Q: Here are the two sequences, numbered from the start of each chain.
Target, a cysteine-rich secretory protein family protein from Corynebacterium (possibly one domain of it): MAPLATKFIDAPTANATEAQEELHVADADYATSTSAAPSTASTINMDQEILEATNKARAAEGLDPVELNAEMSSDSTTYAQFMSSTKTFEHAEGNFSENIAKSTTKKTAEQLVQDWLDSPGHRANIMDKDVTMMGAGVVHDDNGTHAVQRFF
Starting binder, a 94-residue minibinder: QDEIERRINKQFIADIPRMLRHIRENAGSYTAEQLEKIKSFLKINLENRRKMIKENPGTVRYFESPEEREEYLEKLETLAAEFEELLDSLLARQ

In silico complex, binder last:
Amino acid sequence: MAPLATKFIDAPTANATEAQEELHVADADYATSTSAAPSTASTINMDQEILEATNKARAAEGLDPVELNAEMSSDSTTYAQFMSSTKTFEHAEGNFSENIAKSTTKKTAEQLVQDWLDSPGHRANIMDKDVTMMGAGVVHDDNGTHAVQRFF
Amino acid sequence: QDEIERRINKQFIADIPRMLRHIRENAGSYTAEQLEKIKSFLKINLENRRKMIKENPGTVRYFESPEEREEYLEKLETLAAEFEELLDSLLARQ
Repeated sequence: MAPLATKFIDAPTANATEAQEELHVADADYATSTSAAPSTASTINMDQEILEATNKARAAEGLDPVELNAEMSSDSTTYAQFMSSTKTFEHAEGNFSENIAKSTTKKTAEQLVQDWLDSPGHRANIMDKDVTMMGAGVVHDDNGTHAVQRFF
Repeated sequence: QDEIERRINKQFIADIPRMLRHIRENAGSYTAEQLEKIKSFLKINLENRRKMIKENPGTVRYFESPEEREEYLEKLETLAAEFEELLDSLLARQ
């Protein structure tokens, strides 16, 4: 049955973590601040904030910082939107390390990174000494928060 | 660094067909809002990737040859047309 062999379900999902909390979808900066959304002034750059939290944790372990790659962040954001819109929660297929997260509440970058650090598999991806590049994307909407972090 | 960029761009081309296949196989499962969001993010990402490669001659280093770079740009256009056709047809059914 070809439909039963969907690649998303067969993806290596060993490092997926789901945080289940009461739904608090009140992201004023993310969705509702249309006129005050100063497209550049709020600096709501979750990929940069995730990078900073990631590199703080890496530095505490004596590791070199990873660098942010804009293409990887755009790809991560697109995949986060895909998971939110399709209500799936599974790793993408590819030759990279990936952390994903899902929450019923809005999460800060620090909270997302701490959640990953608290999971041994996700922590291993953050603490991999052989990666040099990172990208990340976060989507907040009525389906909660979906986050993606990728390393090469 | 050039090898990492090559891997990033190769991964991107592989991601899009898989996402489109999932959407096609589950076409009745999405609301118009869900489809519009996917369309917006995919369109922007595809356009930005094409622009970055086409408008930056240094990106030729991310490919084995200038011919491979042109083939990649053509594949981006093909994927953009395929996703827009699929998503627009699904949105028209809403």
How does the starting design sit on the target?

A: Two binder helices do nearly all the work. Helix 1 runs from I4, against the target's M133, past R7 and Q11, which hydrogen-bond to the backbone of the target's loop at E93 and N95, to M19 and H22 over the target's F82. Its D15 forms a salt bridge with the target's R150. Helix 2 lies along a target helix: I38 meets S85, F41 meets T77 and Q81, N45 hydrogen-bonds around S74, and R49 pairs with D75. Everything said here about structures and effects is computed by a structural model and is likely, but not verified by measurement.

Q: Binder residue M52, on helix 2, touches the target's E71. What's the effect of M52L on binding to the target?

A: Negative, by prediction, so the parent sequence keeps M52. L52 still rests against E71. Nearby, the binder's N45 loses its hydrogen bond to the target's D75, and R49 loses one to the backbone of E71. Exchanging one hydrophobic side chain for another of similar size gives no obvious reason for the drop, and the contacts don't settle it.

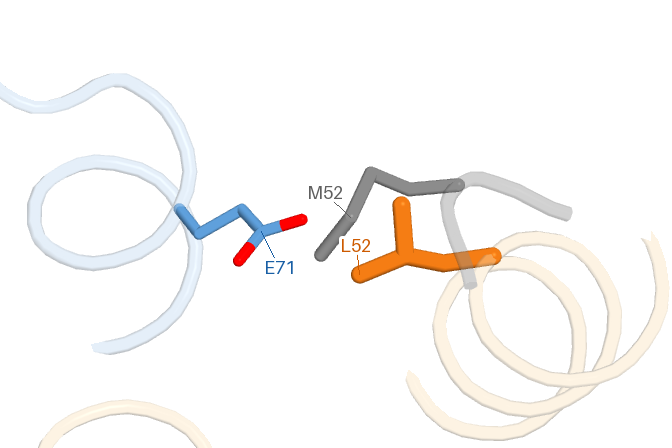
M52L on the binder, old side chain in gray and new one in orange, with the target's E71 in blue. The close-ups each come from a single predicted structure, whose polar contacts are dashed; the text counts only contacts that most of the models share.

Q: H22, on helix 1, lies against the target's F82 and T86. Would H22Y make the binder better?

A: Probably not; it is predicted to be worse, and H22 stays. Y22 keeps both neighbors and adds the target's T88, so more contact doesn't bring a gain here. Elsewhere, Q11 of the binder loses its hydrogen bond to the backbone of N95, and Q34 no longer packs against S85. The larger ring may be crowding this spot.

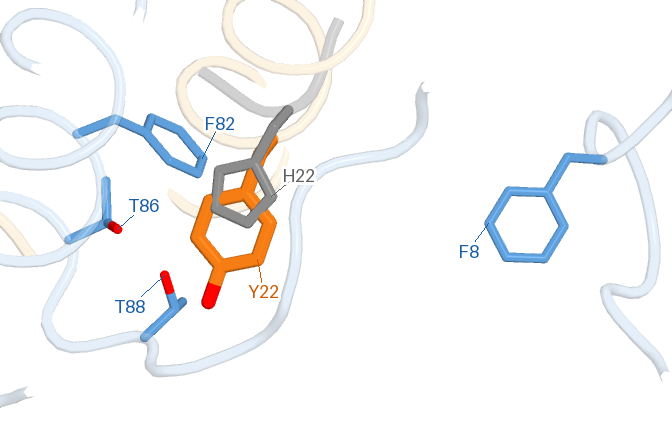
H22Y on the binder, with the target's F8, F82, T86 and T88.

Q: F12, also on helix 1, packs against the target's D75. Would the F12Y variant outcompete the parent sequence for the target?

A: No, plausibly it would lose, so F12 is retained. Y12 still meets D75, and some binder neighbors even gain contacts: Q11 with the target's F152, F41 with F82. Against that, K37 gives up its salt bridge with D141. Tyrosine is phenylalanine plus a polar hydroxyl, and one inference is that this group finds no partner that repays its loss of water.

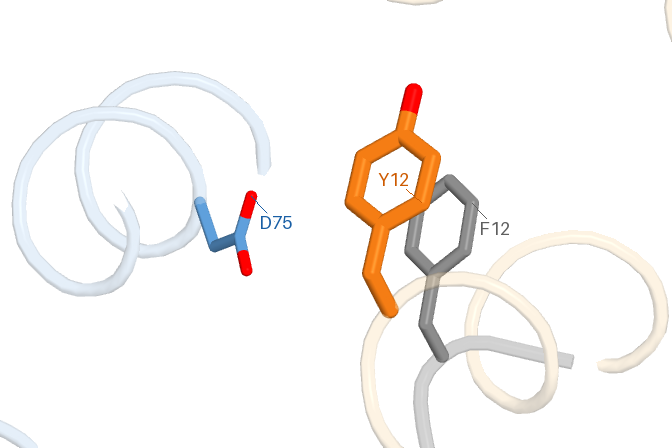
F12Y on the binder, beside the target's D75.

Q: N45, on helix 2, hydrogen-bonds to the target's S74, D75 and T78. Does the N45Q variant bind the target less or more avidly than the parent sequence?

A: Less avidly, the model predicts, and N45 remains. Q45 keeps hydrogen bonds to S74 and T78 and now packs on T78, but loses the bond to D75 and the one to the backbone of S74. The substitution keeps the same polar group on a longer chain, which may simply be too large for this close contact between helices.

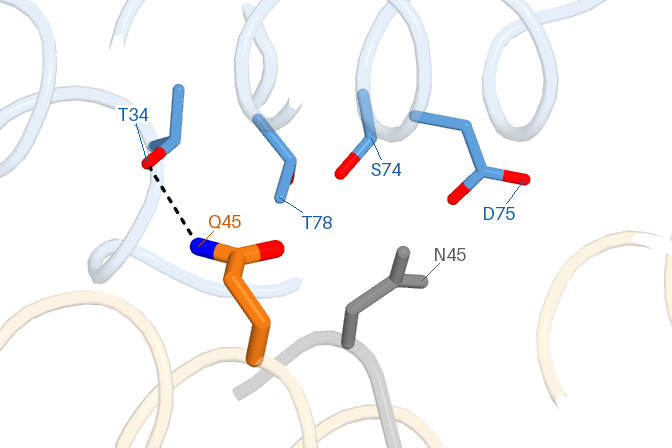
N45Q on the binder, with the target's T34, S74, D75 and T78.

Q: Next, three substitutions on helix 1 together: M19S, H22F and I23F. M19 and H22 pack on the target's F82, while I23 only grazes it. What's the effect on binding?

A: Negative, and strongly so in the predictions; the parent sequence is unchanged. The model finds no reliable placement for this variant, so its contacts can't be read. M19S swaps a large hydrophobic side chain for a small polar one beside F82, a plausible source of harm, but the trial can't separate it from the two added phenylalanines.

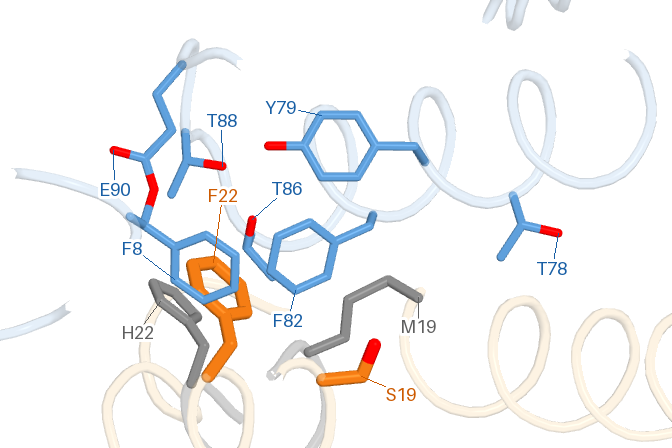
M19S and H22F from the triple variant, laid onto the earlier pose, with the target's F8, T78, Y79, F82, T86, T88 and E90.

Q: I38, on helix 2, packs against the target's S85. Would I38N make the binder better?

A: Probably not; it looks worse in the model, and I38 stays. The binder shifts its pose, and N38 makes only loose contact with the target's Q81, F82, S85 and T86. R49 also loses its hydrogen bond to the backbone of E71. The likely reason is that a polar amide replaces a hydrophobic side chain that was helping to fill the interface.

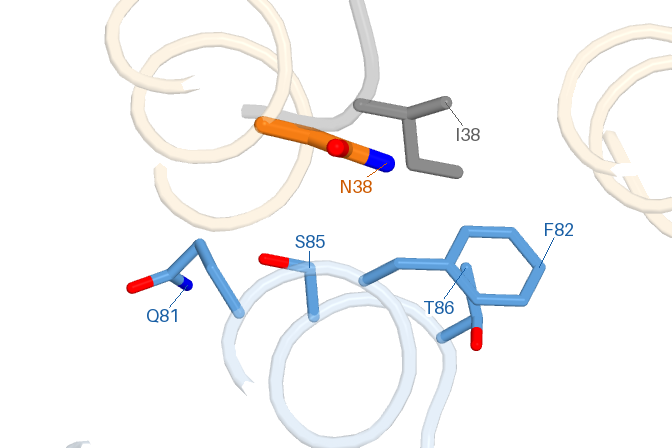
I38N on the binder, with the target's Q81, F82, S85 and T86.

Q: R21, on helix 1, has no lasting contact with the target. Would the R21W variant outcompete the parent sequence?

A: No, it would plausibly lose, according to the prediction, so R21 is kept. The variant's position on the target is too uncertain to compare contacts. Here a charged, water-loving side chain gives way to a large aromatic one where the parent had no steady contact to build on, which may be the trouble.

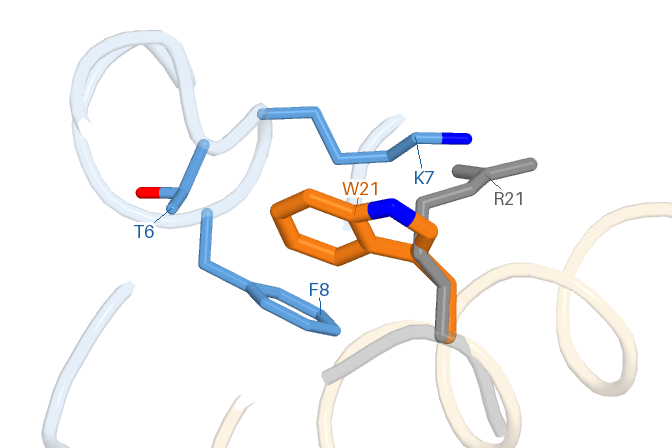
R21W on the binder, laid onto the earlier pose, with the target's T6, K7 and F8.

Q: F41, on helix 2, packs on the target's T77 and Q81. Does F41N bind the target less or more avidly than the parent sequence?

A: Less avidly, by prediction; F41 stays. N41 still reaches Q81 but loses T77, and a new contact between the binder's N45 and the target's T78 doesn't make up for it. Asparagine is smaller and polar, so it probably buries much less hydrophobic surface than phenylalanine.

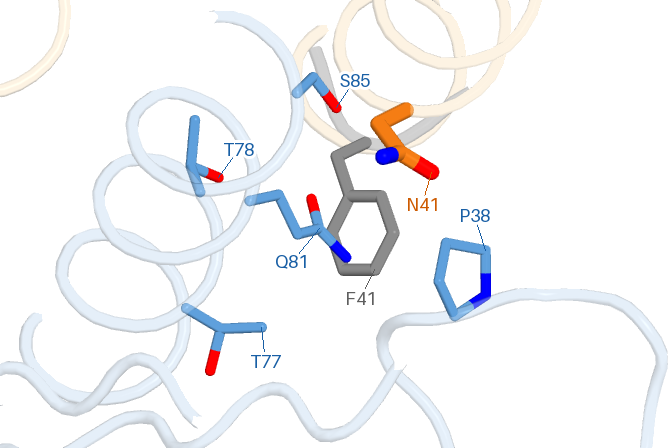
F41N on the binder, with the target's P38, T77, T78, Q81 and S85.

Q: Back to F12, which faces the target's D75. What's the effect of F12W on binding?

A: Negative, by a large margin in the predictions, and F12 remains. The model can't place this variant with confidence, so there are no new contacts to weigh. Tryptophan is bulkier than phenylalanine, and the space beside D75 may not admit it.

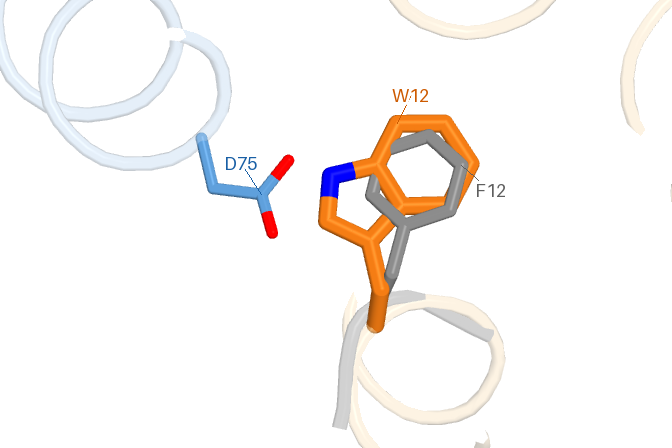
F12W on the binder, laid onto the earlier pose, beside the target's D75.

Q: E5, near the start of helix 1, hydrogen-bonds to the target's N69 but lies close to E71, another acid. Would E5Q make the binder better?

A: Probably, yes: the variant is predicted to improve on the parent, and Q5 is carried forward. Q5 keeps the hydrogen bond to N69. What disappears is the negative charge facing the target's negative E71, and relief of that repulsion is the likely reason for the gain.

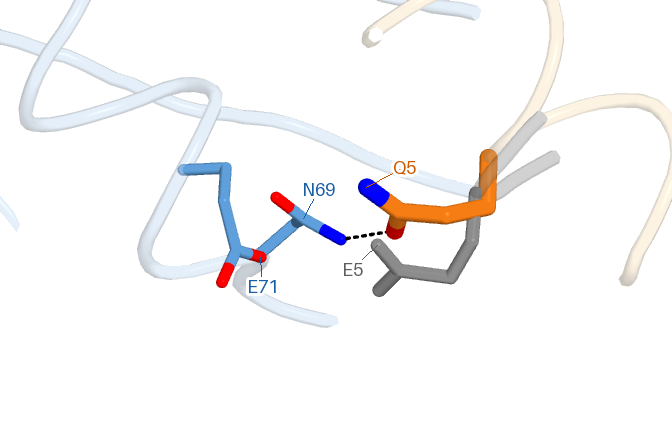
E5Q on the binder, with the target's N69 and E71.

Q: I4, one turn from the helix's start, packs on the target's M133 and F152. Would I4L outcompete the parent sequence, which now carries Q5?

A: No, plausibly it would lose, the model suggests, so I4 stays. L4 touches the same two target residues. Farther off, the binder's K37 loses its contacts with Q81 and D141. Leucine and isoleucine differ only in where they branch, so shape may matter here, though the contacts don't show how.

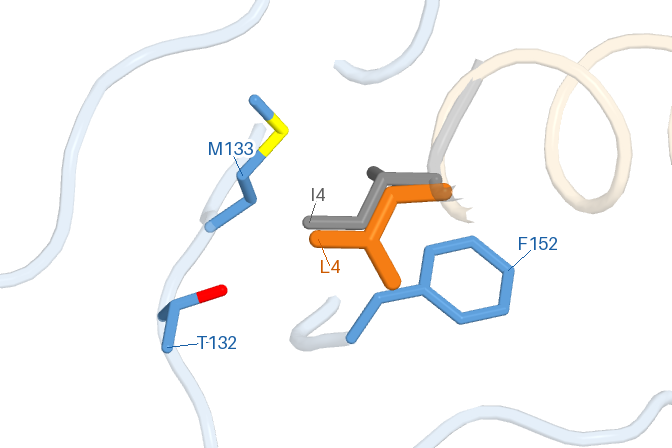
I4L on the binder, the old binder laid onto the new pose, with the target's T132, M133 and F152.

Q: L76 is on helix 4, away from the target. Does L76V bind less or more avidly than the parent sequence?

A: About equally avidly, by prediction, and L76 is kept. Neither side chain has a steady target contact. Some contacts elsewhere change, including the loss of K37's salt bridge with D141, without a clear effect on the outcome. A small hydrophobic swap this far from the interface would be expected to matter little.

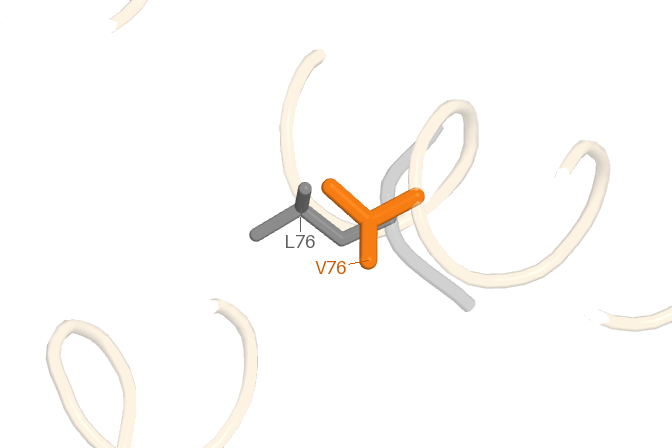
L76V on the binder, with no target residue close enough to be drawn.

Q: Now three together: Q1L, F12Q and R18E. Q1 just grazes the target's M133, F12 meets D75, and R18 pairs with E93. What's the effect?

A: Negative, and heavily so in the predictions; none of the three is adopted. The variant has no dependable pose. R18E would set an acid opposite the target's acidic E93 in place of a salt bridge, which is plausibly damaging, but F12Q also removes an aromatic ring, and the trial can't divide the blame.

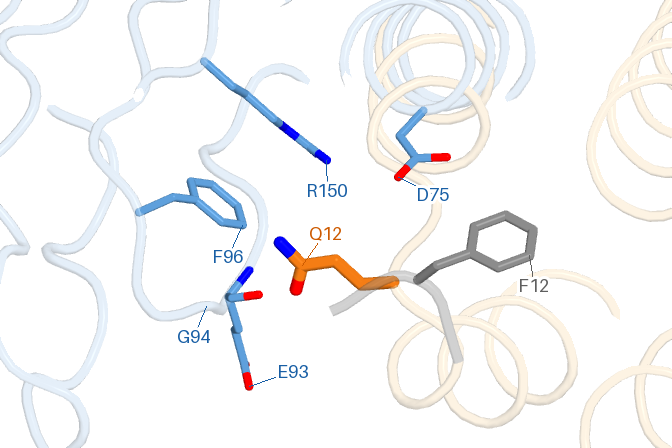
F12Q from the triple variant, laid onto the earlier pose, with the target's D75, E93, G94, F96 and R150.

Q: N45 again, with its hydrogen bonds to the target's S74, D75 and T78. Would N45A make the binder better?

A: Probably, yes, and by a wide margin in the model; A45 joins Q5 in the parent sequence. All of N45's hydrogen bonds go, and the binder shifts. A45 packs on T78, M19 reaches the target's Y79, and F41 gains T78 and F82. A small, nonpolar residue may let the helices sit closer without burying a polar group. That also fits the poorer prediction for the longer, polar Q45.

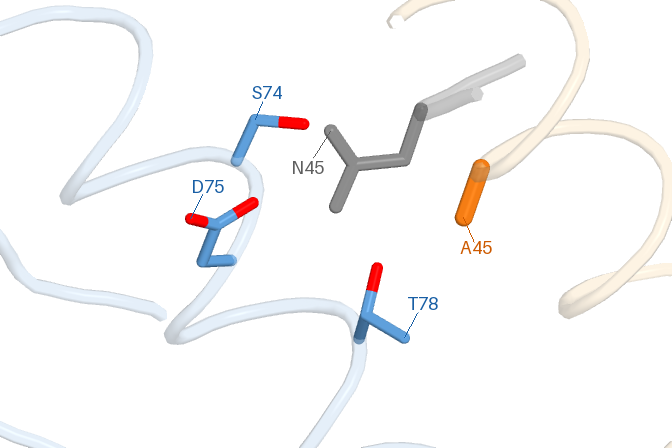
N45A on the binder, with the target's S74, D75 and T78.

Q: Another three on helix 1: E3M, Q11Y and F12L. E3 has no steady contact, Q11 hydrogen-bonds to the backbone of E93 and packs on F96, and F12 now only brushes D75. Would this variant outcompete the parent sequence?

A: No, plausibly it would lose, by prediction, and all three are dropped. Y11 touches more of the target, namely G94, N95, F96 and F152, but gives up the hydrogen bond to the backbone of E93. L12 packs on D75, and M3 gains nothing steady. The lost hydrogen bond may count, though the three substitutions can't be told apart.

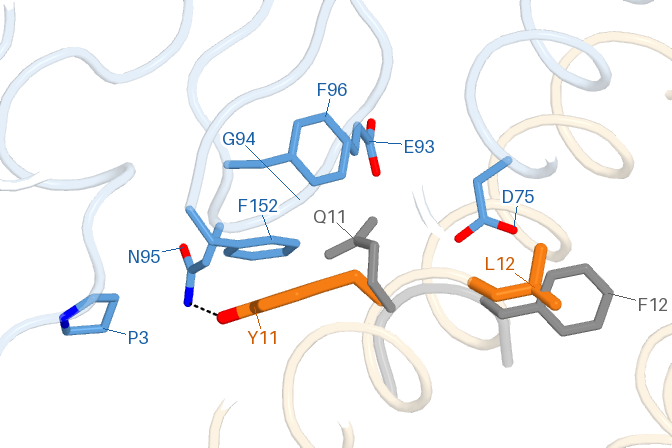
Q11Y and F12L on the binder, with the target's P3, D75, E93, G94, N95, F96 and F152.

Q: And R18F, I23V and M52L together? R18 has a salt bridge with the target's E93, I23 grazes F82, and M52 packs on E71. Does this variant bind less or more avidly than the parent sequence?

A: More avidly, the model predicts, and all three are carried forward. F18 trades the salt bridge for packing on Y79, A92 and E93. V23 still only grazes F82, and L52 still packs on E71. The new aromatic contact is a plausible contributor, but the gain belongs to the set. M52L looked worse alone in the original sequence, so its role here is unclear.

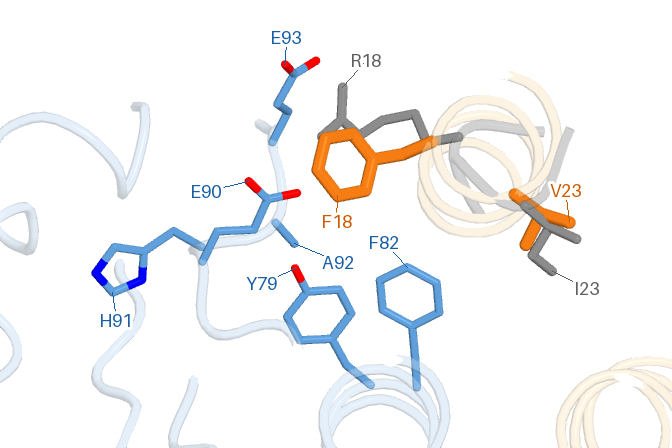
R18F and I23V on the binder, with the target's Y79, F82, E90, H91, A92 and E93.

Q: Which sequence is the overall best, then?

A: It is the parent with E5Q, N45A, R18F, I23V and M52L, predicted to be far better than the starting design.
Best design: QDEIQRRINKQFIADIPFMLRHVRENAGSYTAEQLEKIKSFLKIALENRRKLIKENPGTVRYFESPEEREEYLEKLETLAAEFEELLDSLLARQ

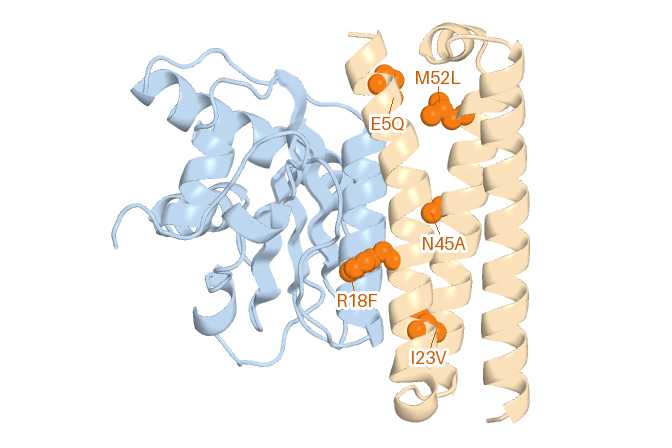
The whole final complex, target in pale blue and binder in pale orange, with the side chains that differ from the start as orange spheres.

Q: What does this target want from a binder?

A: The predictions favor two helices with a hydrophobic core and a few well-placed polar contacts. On helix 1, keep isoleucine at 4 and phenylalanine at 12, where tyrosine and tryptophan each look worse. At 5, use a neutral side chain that can hydrogen-bond to N69, and avoid an acid near E71. At 18, an aromatic seems welcome beside Y79 and A92, though it was tried only with other changes. Histidine at 22 is favored over tyrosine.

On helix 2, keep 38 and 41 hydrophobic, and make 45 small and nonpolar: alanine is strongly favored there, while a longer amide is not. At 52, both methionine and leucine can pack on E71, and the choice may depend on the rest of the sequence.

R7, Q11, D15 and R49 supply polar contacts to the target's N95 and E93 backbone, R150 and D75. They are sensible to keep, although only Q11 was varied, and then in company. Above all, avoid bulk where the helices meet closely, polar groups in place of packed hydrophobic ones, and the assumption that more contacts mean stronger predicted binding.